An arginine juts from one helix of the target, an HTH gntR-type domain-containing protein, beside a stretch of strand and loop bearing acidic and hydrophobic side chains. The binder is a nanobody. All structures and outcomes here are computed predictions, untested by experiment.

Target sequence: MVPTEGNTVPPRYRYEQIADDLAERIASGEFAPGSKLPSRRELIEHYGVTEPVIDRAMQILRIKGITETLPGVGVFVAE

Starting binder: QVQLVESGGGLVQAGGSLRLSCAASGSIDSNLTAGWYRQAPGKERELVAAITSGGRTEYADSVKGRFTISRDNAKNTVYLQMNSLKPEDTAVYYCNFGDYYGDYTYPGGADYWGKGTPVTVSS

The two are predicted to dock like this:
């Protein structure tokens, strides 16, 4: 069966692309379950985007249950 | 609209215990981080304890070993067991459910607060 890749889809915002990339990096084991994700500053530098773009991407991950946040401590990969 | 209802506060002698409860009414995102904050007269509100939906916890240094935060995700309820209470624990305690990144909630994200429950610890 041939994949449907290459079909026209609505353009994705940069923050959606980053959320997908982070989810894939987590799923591949780059960031282990229960581990702390890179800081906001590190993610901004890695993706070359502004703070609001990173914040939206991270919110998507939290809503999906992929990550969880402890105030004043950091963002963690969900177990 | 979500409402948070705290209970379990009151007057207790030093060395005593209280168990605070906070239930969210209405529909709430089960992945929100829950927490207890407190504010004594003349002081800024401070984090006492936080717990993620997955059970990861953090405590203020002043309450470690004495207080325990827990939650029941099915009931959208967060608890604070406060043991070995000291007069310095006297404050109004507020529960919170929030969509956090760092110390702050996301713009436009959930940030629900209770009205507060007073706790007085007498010497």
């Amino acid at each position: 069966m041939v994949p449907t890749e290459g079909n026209t889809v609505p353009p994705r915002y940069r923050y959606e692309q980053i959320a997908d990339d982070l989810a894939e990096r987590i799923a591949s084991g780059e960031f282990a379950p229960g581990s702390k994700l890179p800081s906001r500053r590190e993610l901004i530098e890695h993706y070359g985007v502004t703070e609001p773009v990173i914040d939206r991407a991270m919110q998507i991950l939290r809503i999906k249950g992929i990550t969880e946040t402890l105030p004043g401590v950091g963002v963690f990969v969900a177990e | 609209q979500v409402q948070l209802v705290e209970s379990g506060g009151g007057l207790v002698q030093a060395g005593g215990s209280l168990r605070l409860s906070c239930a969210a009414s209405g529909s709430i995102d089960s992945n929100l981080t829950a927490g207890w904050y407190r504010q004594a007269p003349g002081k800024e509100r401070e984090l006492v304890a936080a717990i993620t939906s997955g059970g990861r916890t953090e405590y203020a240094d002043s309450v470690k070993g004495r207080f325990t935060i827990s939650r029941d995700n099915a009931k959208n309820t967060v608890y604070l067991q406060m043991n070995s209470l000291k007069p310095e624990d006297t404050a109004v305690y507020y529960c919170n459910f929030g969509d956090y990144y760092g110390d702050y909630t996301y713009p436009g994200g959930a940030d629900y607060w209770g009205k507060g429950t007073p706790v007085t610890v007498s010497s």

Numbering runs sequentially along each chain, not by an antibody scheme. That arginine is target Arg62. Each candidate carries substitutions in the binder and is compared with the incumbent, the best design so far, which stays unless a candidate beats it.

## Position 31

Q: If Asn31 to Gly goes into CDR1, is the modelled complex more or less stable?

A: Much more stable. Asn31 hydrogen-bonds to the backbone of target Ile63 and, through its own backbone, to target Arg62. Glycine keeps only the latter bond, so contacts do not explain the gain; its flexibility may let the loop settle. This candidate becomes the incumbent.

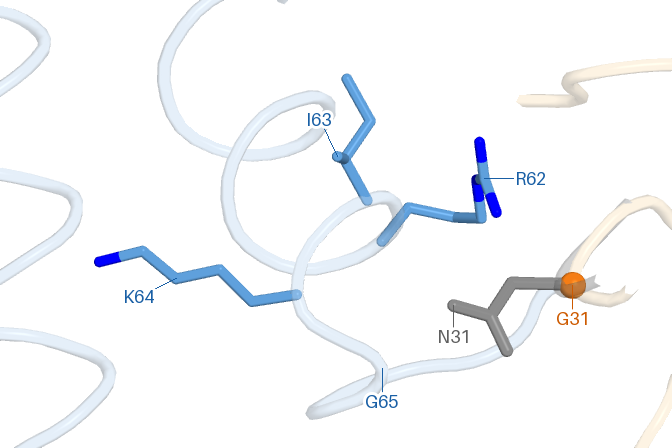
Asn31 to Gly near target Arg62 and Ile63, with the old side chain gray, the new one orange and target residues blue. Dashes in these pictures mark polar contacts in a single prediction; the discussion ignores those that don't recur across predictions.

## Positions 57 and 106

Q: Is the candidate with Thr57 to Ala and Tyr106 to Asn likely to gain or lose affinity?

A: Likely to lose a great deal. In CDR2, either residue at 57 only grazes target Leu70. In CDR3, Tyr106 lies against target Asp55, Met58 and Gln59 and hydrogen-bonds to that helix's backbone, whereas asparagine holds no lasting contact. The missing ring is the likelier cause, though the pairing leaves this unproven.

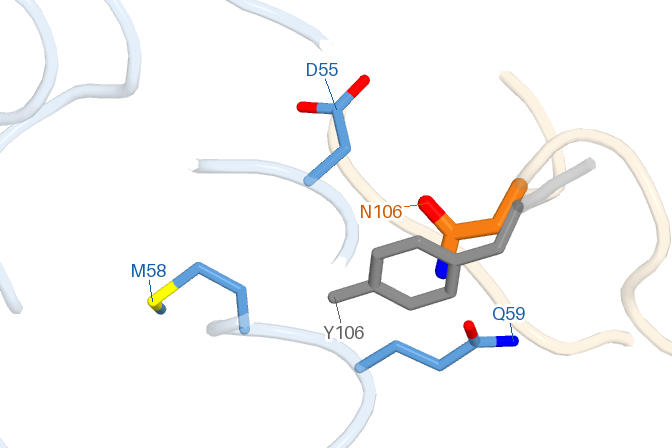
Tyr106 to Asn beside target Asp55, Met58 and Gln59.

## Position 54

Q: Is Gly54 to Leu, in CDR2, a predicted gain, loss or neutral for binding?

A: A loss. The backbone of Gly54 hydrogen-bonds to target Glu68. Leucine rests against target Glu68 and Ala78 but gives up that bond, apparently a poor trade.

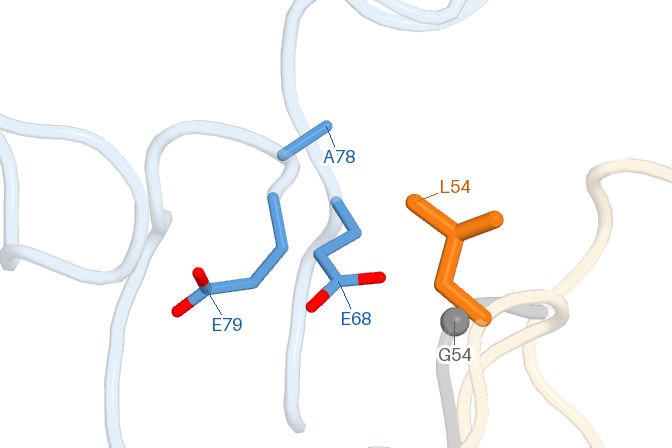
Gly54 to Leu with target Glu68, Ala78 and Glu79.

## Position 99

Q: Does Asp99 to Arg, in CDR3, strengthen predicted binding?

A: No, it gets far weaker. Asp99 forms a salt bridge with target Arg62 and a hydrogen bond with target Gln59. With arginine, the binder cannot be placed reliably, plausibly because a long positive side chain now faces another.

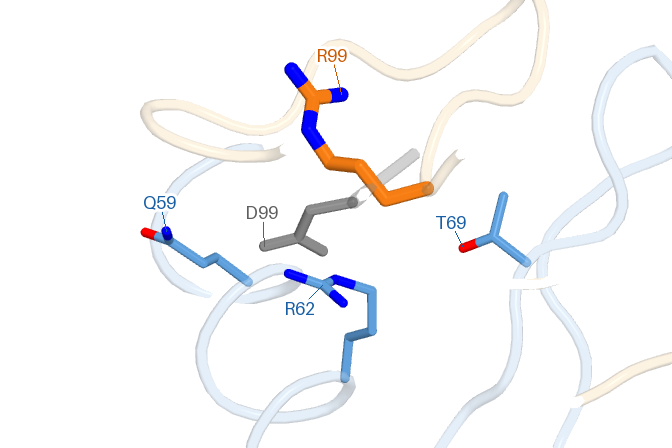
Asp99 to Arg with target Gln59, Arg62 and Thr69.

## Position 54 again

Q: What happens to binding with Gly54 to Ala?

A: It likely drops sharply. Alanine loses the backbone hydrogen bond and merely brushes target Glu68. Since both a methyl group and leucine cost that bond, the loop may need a backbone shape that glycine adopts most easily.

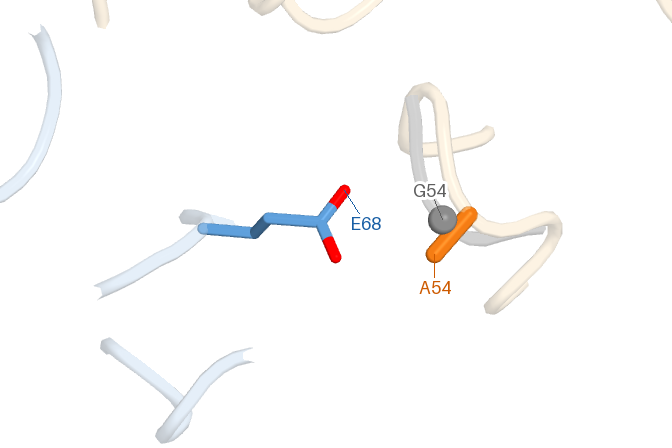
Gly54 to Ala beside target Glu68.

## Positions 101 and 102

Q: Would Tyr101 to Asp with Gly102 to Ile, both in CDR3, hurt how the binder sticks?

A: Yes, it is predicted to hurt badly. Tyr101 nestles among target Arg40, Asp55, Met58 and Val75, while Gly102 skims target Thr69, Pro71 and Gly72. The candidate has no dependable pose. Repulsion from target Asp55 or crowding by isoleucine could be responsible, but the two cannot be separated.

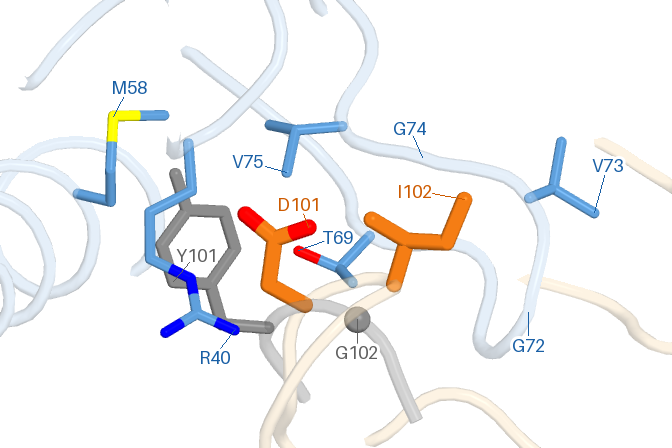
Tyr101 to Asp and Gly102 to Ile among target Arg40, Met58, Thr69, Gly72 and Val75.

## Position 29

Q: With Asp29 to Leu in CDR1, is the modelled complex more or less stable?

A: Much less stable. Asp29 makes a salt bridge with target Arg62, and uncharged leucine finds no consistent partner. Binder Asp99 presses closer to the arginine, but one acid seems insufficient.

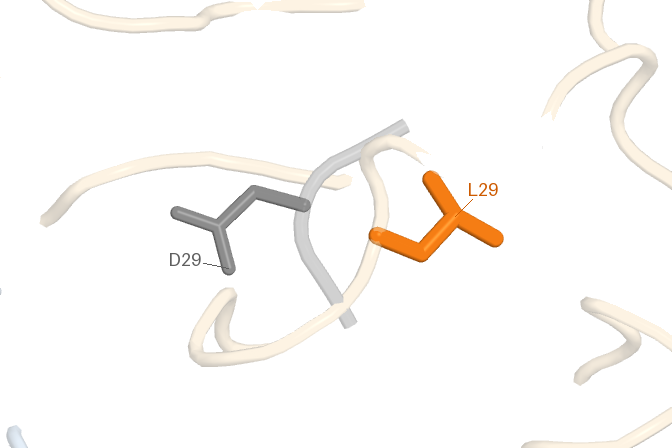
Asp29 to Leu, with the old binder overlaid on the new pose and no target residue near enough to draw.

## Position 102

Q: Is Gly102 to Asn likely to gain or lose affinity?

A: Likely neither, and the incumbent stays. Asparagine reaches more of the target than glycine, including Arg40 and Val75, but every touch is faint. There seems to be room here, with little reward for filling it.

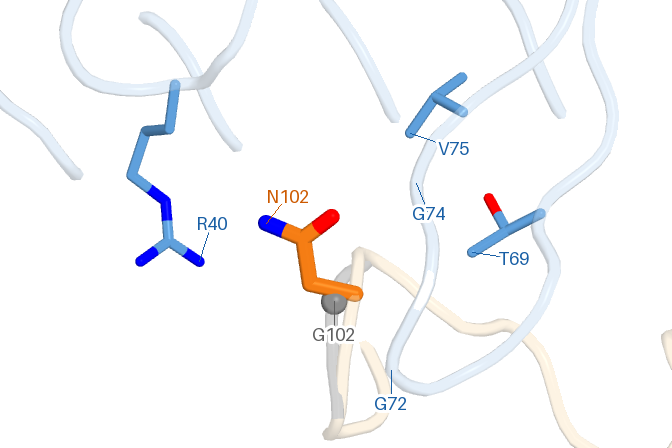
Gly102 to Asn near target Arg40, Thr69, Gly72 and Val75.

## Position 106

Q: Is Tyr106 to Leu a predicted gain, loss or neutral for binding?

A: A large loss. Leucine still meets target Asp55 and Gln59 but loses target Met58 and the hydrogen bonds to the helix backbone. New bonds from binder Tyr101 and Gly102 do not compensate. Hydrophobic bulk alone appears unable to replace a ring tipped with a hydroxyl.

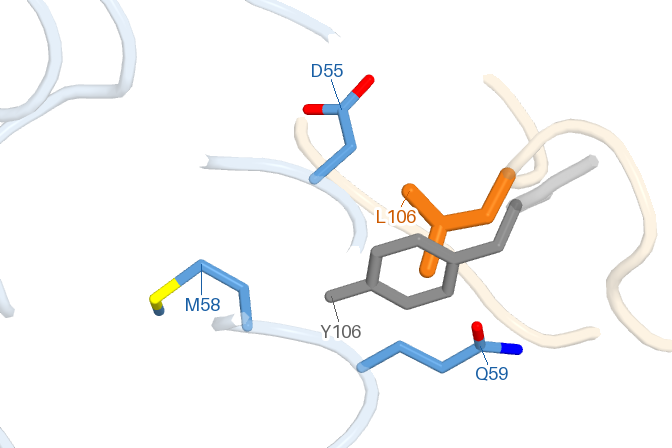
Tyr106 to Leu beside target Asp55, Met58 and Gln59.

## Position 101

Q: Does Tyr101 to Arg strengthen predicted binding?

A: Yes, it does. Arginine trades tyrosine's packing for a salt bridge with target Asp55, and binder Ala50 now rests on target Pro71. The bridge seems to outweigh sitting near the like charge of target Arg40. The new incumbent carries Gly31 and Arg101.

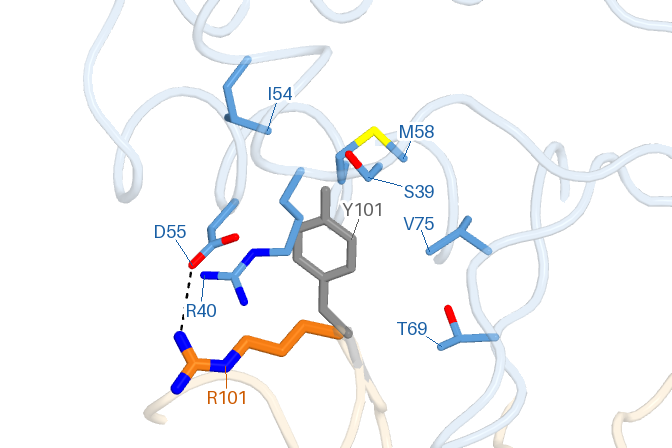
Tyr101 to Arg among target Arg40, Asp55, Met58 and Val75.

## Position 99 again

Q: What happens to binding with Asp99 to Glu?

A: It likely falls steeply. Glutamate keeps the hydrogen bond to target Gln59 and the salt bridge to target Arg62, and adds packing against both. The contacts do not account for the drop; the extra methylene may strain a close fit.

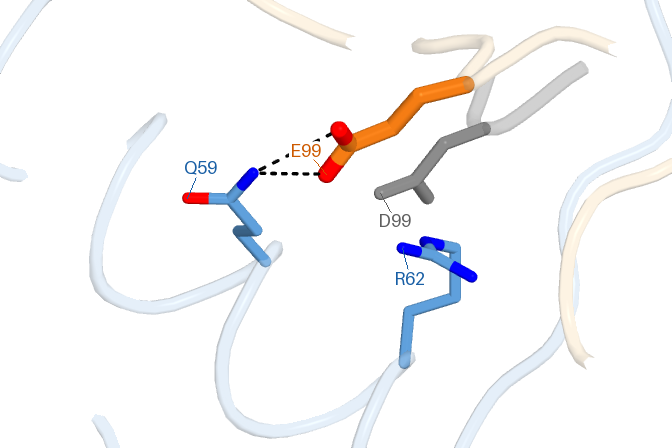
Asp99 to Glu with target Gln59 and Arg62.

## Position 109

Q: Would Gly109 to Glu, in CDR3, hurt how the binder sticks?

A: Yes, it is predicted to hurt severely. Glutamate turns a glancing contact with target Gln59 into a hydrogen bond. However, binder Arg101 loses its salt bridge and binder Tyr106 its bond to the target Gln59 backbone, suggesting that the loop shifts.

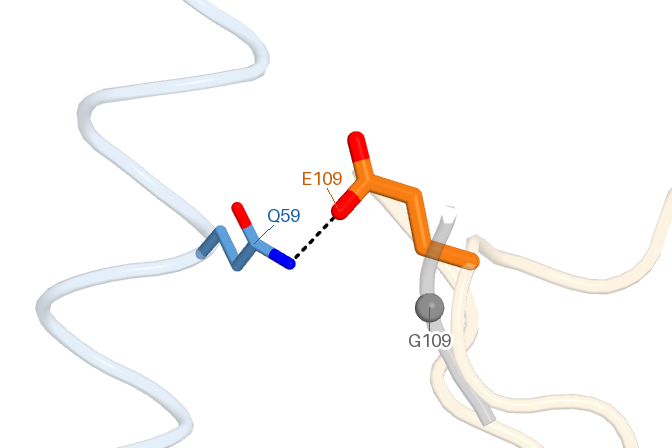
Gly109 to Glu beside target Gln59.

## Position 58

Q: If Glu58 to Lys goes into CDR2, is the modelled complex more or less stable?

A: About equally stable, so the incumbent stays. Both side chains lie across target Leu70 and Val73, and lysine adds a hydrogen bond to the backbone of target Pro71. The shared aliphatic stem probably matters more than the charge.

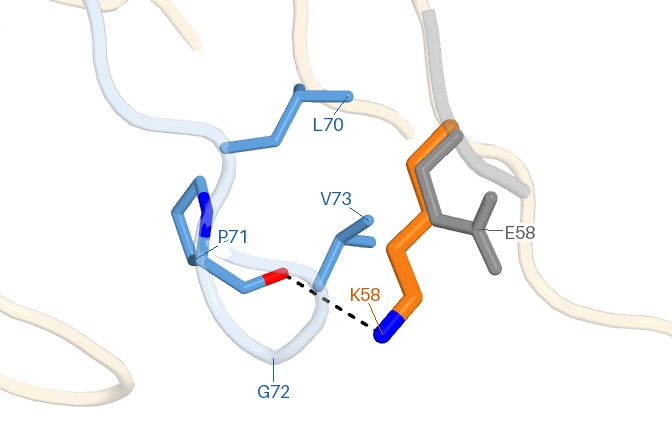
Glu58 to Lys with target Leu70, Pro71 and Val73.

## Position 54 with Arg101 present

Q: In the current incumbent, is Gly54 to Ala likely to gain or lose affinity?

A: Likely to lose heavily. Once again the backbone hydrogen bond to target Glu68 dwindles to a faint touch, so the preference for glycine holds with either residue at binder position 101.

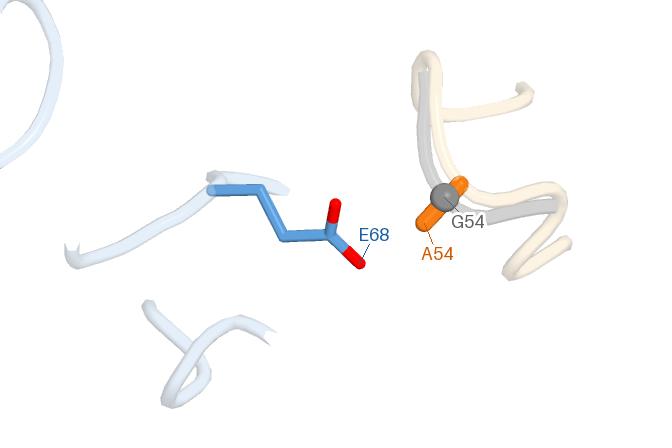
Gly54 to Ala next to target Glu68.

## Positions 53 and 106

Q: Is Ser53 to Thr with Tyr106 to Val a predicted gain, loss or neutral for binding?

A: A large loss. Ser53, in CDR2, hardly reaches target Glu68, while Tyr106 leans on target Asp55 and Gln59. The candidate's pose is too uncertain to interpret. Losing tyrosine fits the earlier results, but threonine may share the blame.

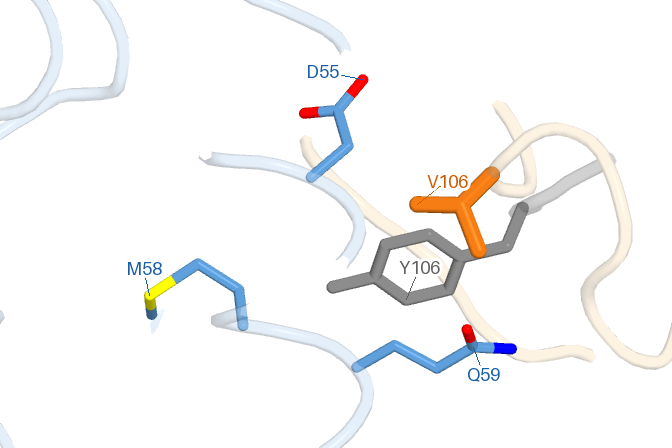
Tyr106 to Val near target Asp55, Met58 and Gln59.

## Position 109 again

Q: Does Gly109 to Ala strengthen predicted binding?

A: No, it gets much weaker. Alanine loses glycine's light touch on target Gln59, and binder Asp103 and Tyr106 lose hydrogen bonds to the backbone of target Gly72 and Gln59, respectively. As with glutamate, adding a side chain seems to disturb CDR3.

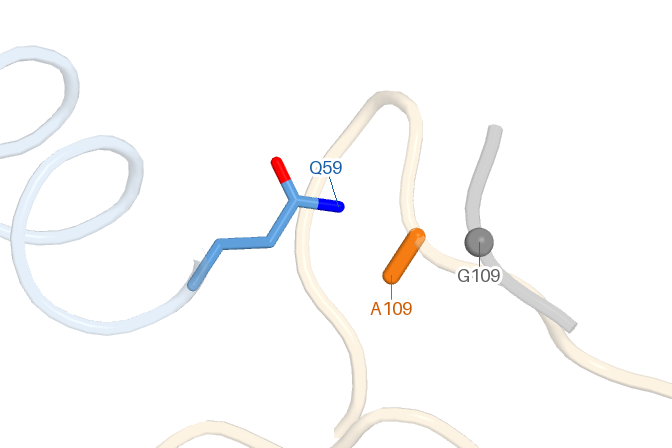
Gly109 to Ala beside target Gln59.

## Positions 58 and 103

Q: What happens to binding with Glu58 to Lys plus Asp103 to Glu?

A: It likely goes up. Lys58 again covers target Leu70 and Val73 and bonds to the target Pro71 backbone. In CDR3, Glu103 gives up aspartate's hydrogen bond to target Gly72 and only skims that loop. Lysine alone is neutral, so the gain points to Glu103 or the combination, though the contacts do not show why. Both substitutions join the incumbent.

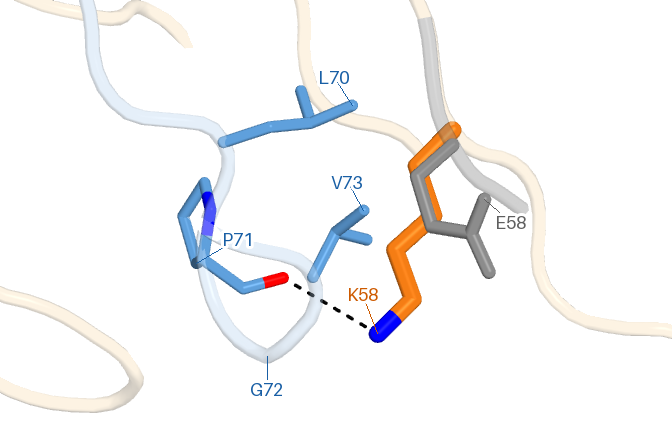
Glu58 to Lys beside target Leu70, Pro71, Gly72 and Val73.

## Position 101 again

Q: Would Arg101 to Tyr hurt how the binder sticks?

A: Yes, it is predicted to hurt. Tyrosine recovers its packing with target Arg40, Asp55, Met58 and Val75 but forfeits the salt bridge to target Asp55. This mirrors the forward substitution and supports the value of the charge pair.

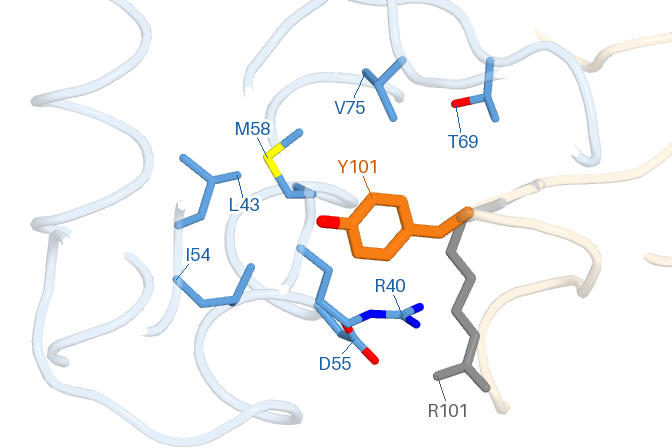
Arg101 to Tyr among target Arg40, Asp55, Met58 and Val75.

## Position 31 again

Q: With Gly31 to Asp, is the modelled complex more or less stable?

A: Much less stable. The backbone hydrogen bond to target Arg62 persists, and aspartate forms no salt bridge, so contacts offer no explanation. With asparagine also trailing glycine, the position may favor having no side chain.

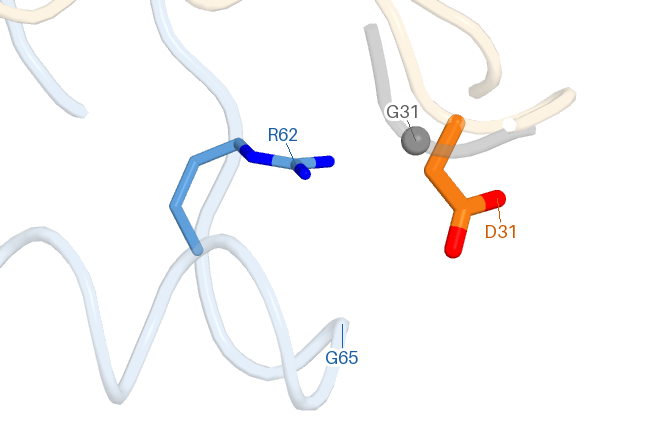
Gly31 to Asp near target Arg62 and Gly65.

## What the target wants

The best design carries Asn31 to Gly, Glu58 to Lys, Tyr101 to Arg and Asp103 to Glu. It is predicted to bind far better than the start, with a confidently modelled interface.

Final binder: QVQLVESGGGLVQAGGSLRLSCAASGSIDSGLTAGWYRQAPGKERELVAAITSGGRTKYADSVKGRFTISRDNAKNTVYLQMNSLKPEDTAVYYCNFGDYRGEYTYPGGADYWGKGTPVTVSS

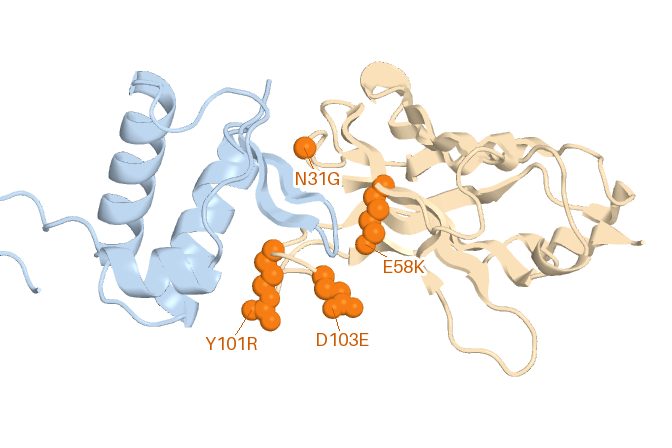
The whole final complex, with the target pale blue, the binder pale orange and side chains that differ from the start as orange spheres.

Along the target helix, the predictions favor acids at binder positions 29 and 99 to flank target Arg62, specifically the short aspartate at 99. They favor binder Arg101 opposite target Asp55, and binder Tyr106 with its ring against the helix and a hydrogen bond to its backbone.

On the target's strands and loops, binder Thr33, Thr52, Arg56 and Tyr100 supply hydrogen bonds and packing around target Glu68 to Pro71, though none is varied here. Binder position 58 accepts a long side chain of either charge over target Leu70 and Val73, with lysine favored when paired with binder Glu103.

The predictions favor glycine at binder positions 31, 54 and 109. They argue against adding side chains there, removing the acid at 29, lengthening or reversing the charge at 99, or replacing the tyrosine at 106, even when a substitution brings new contacts.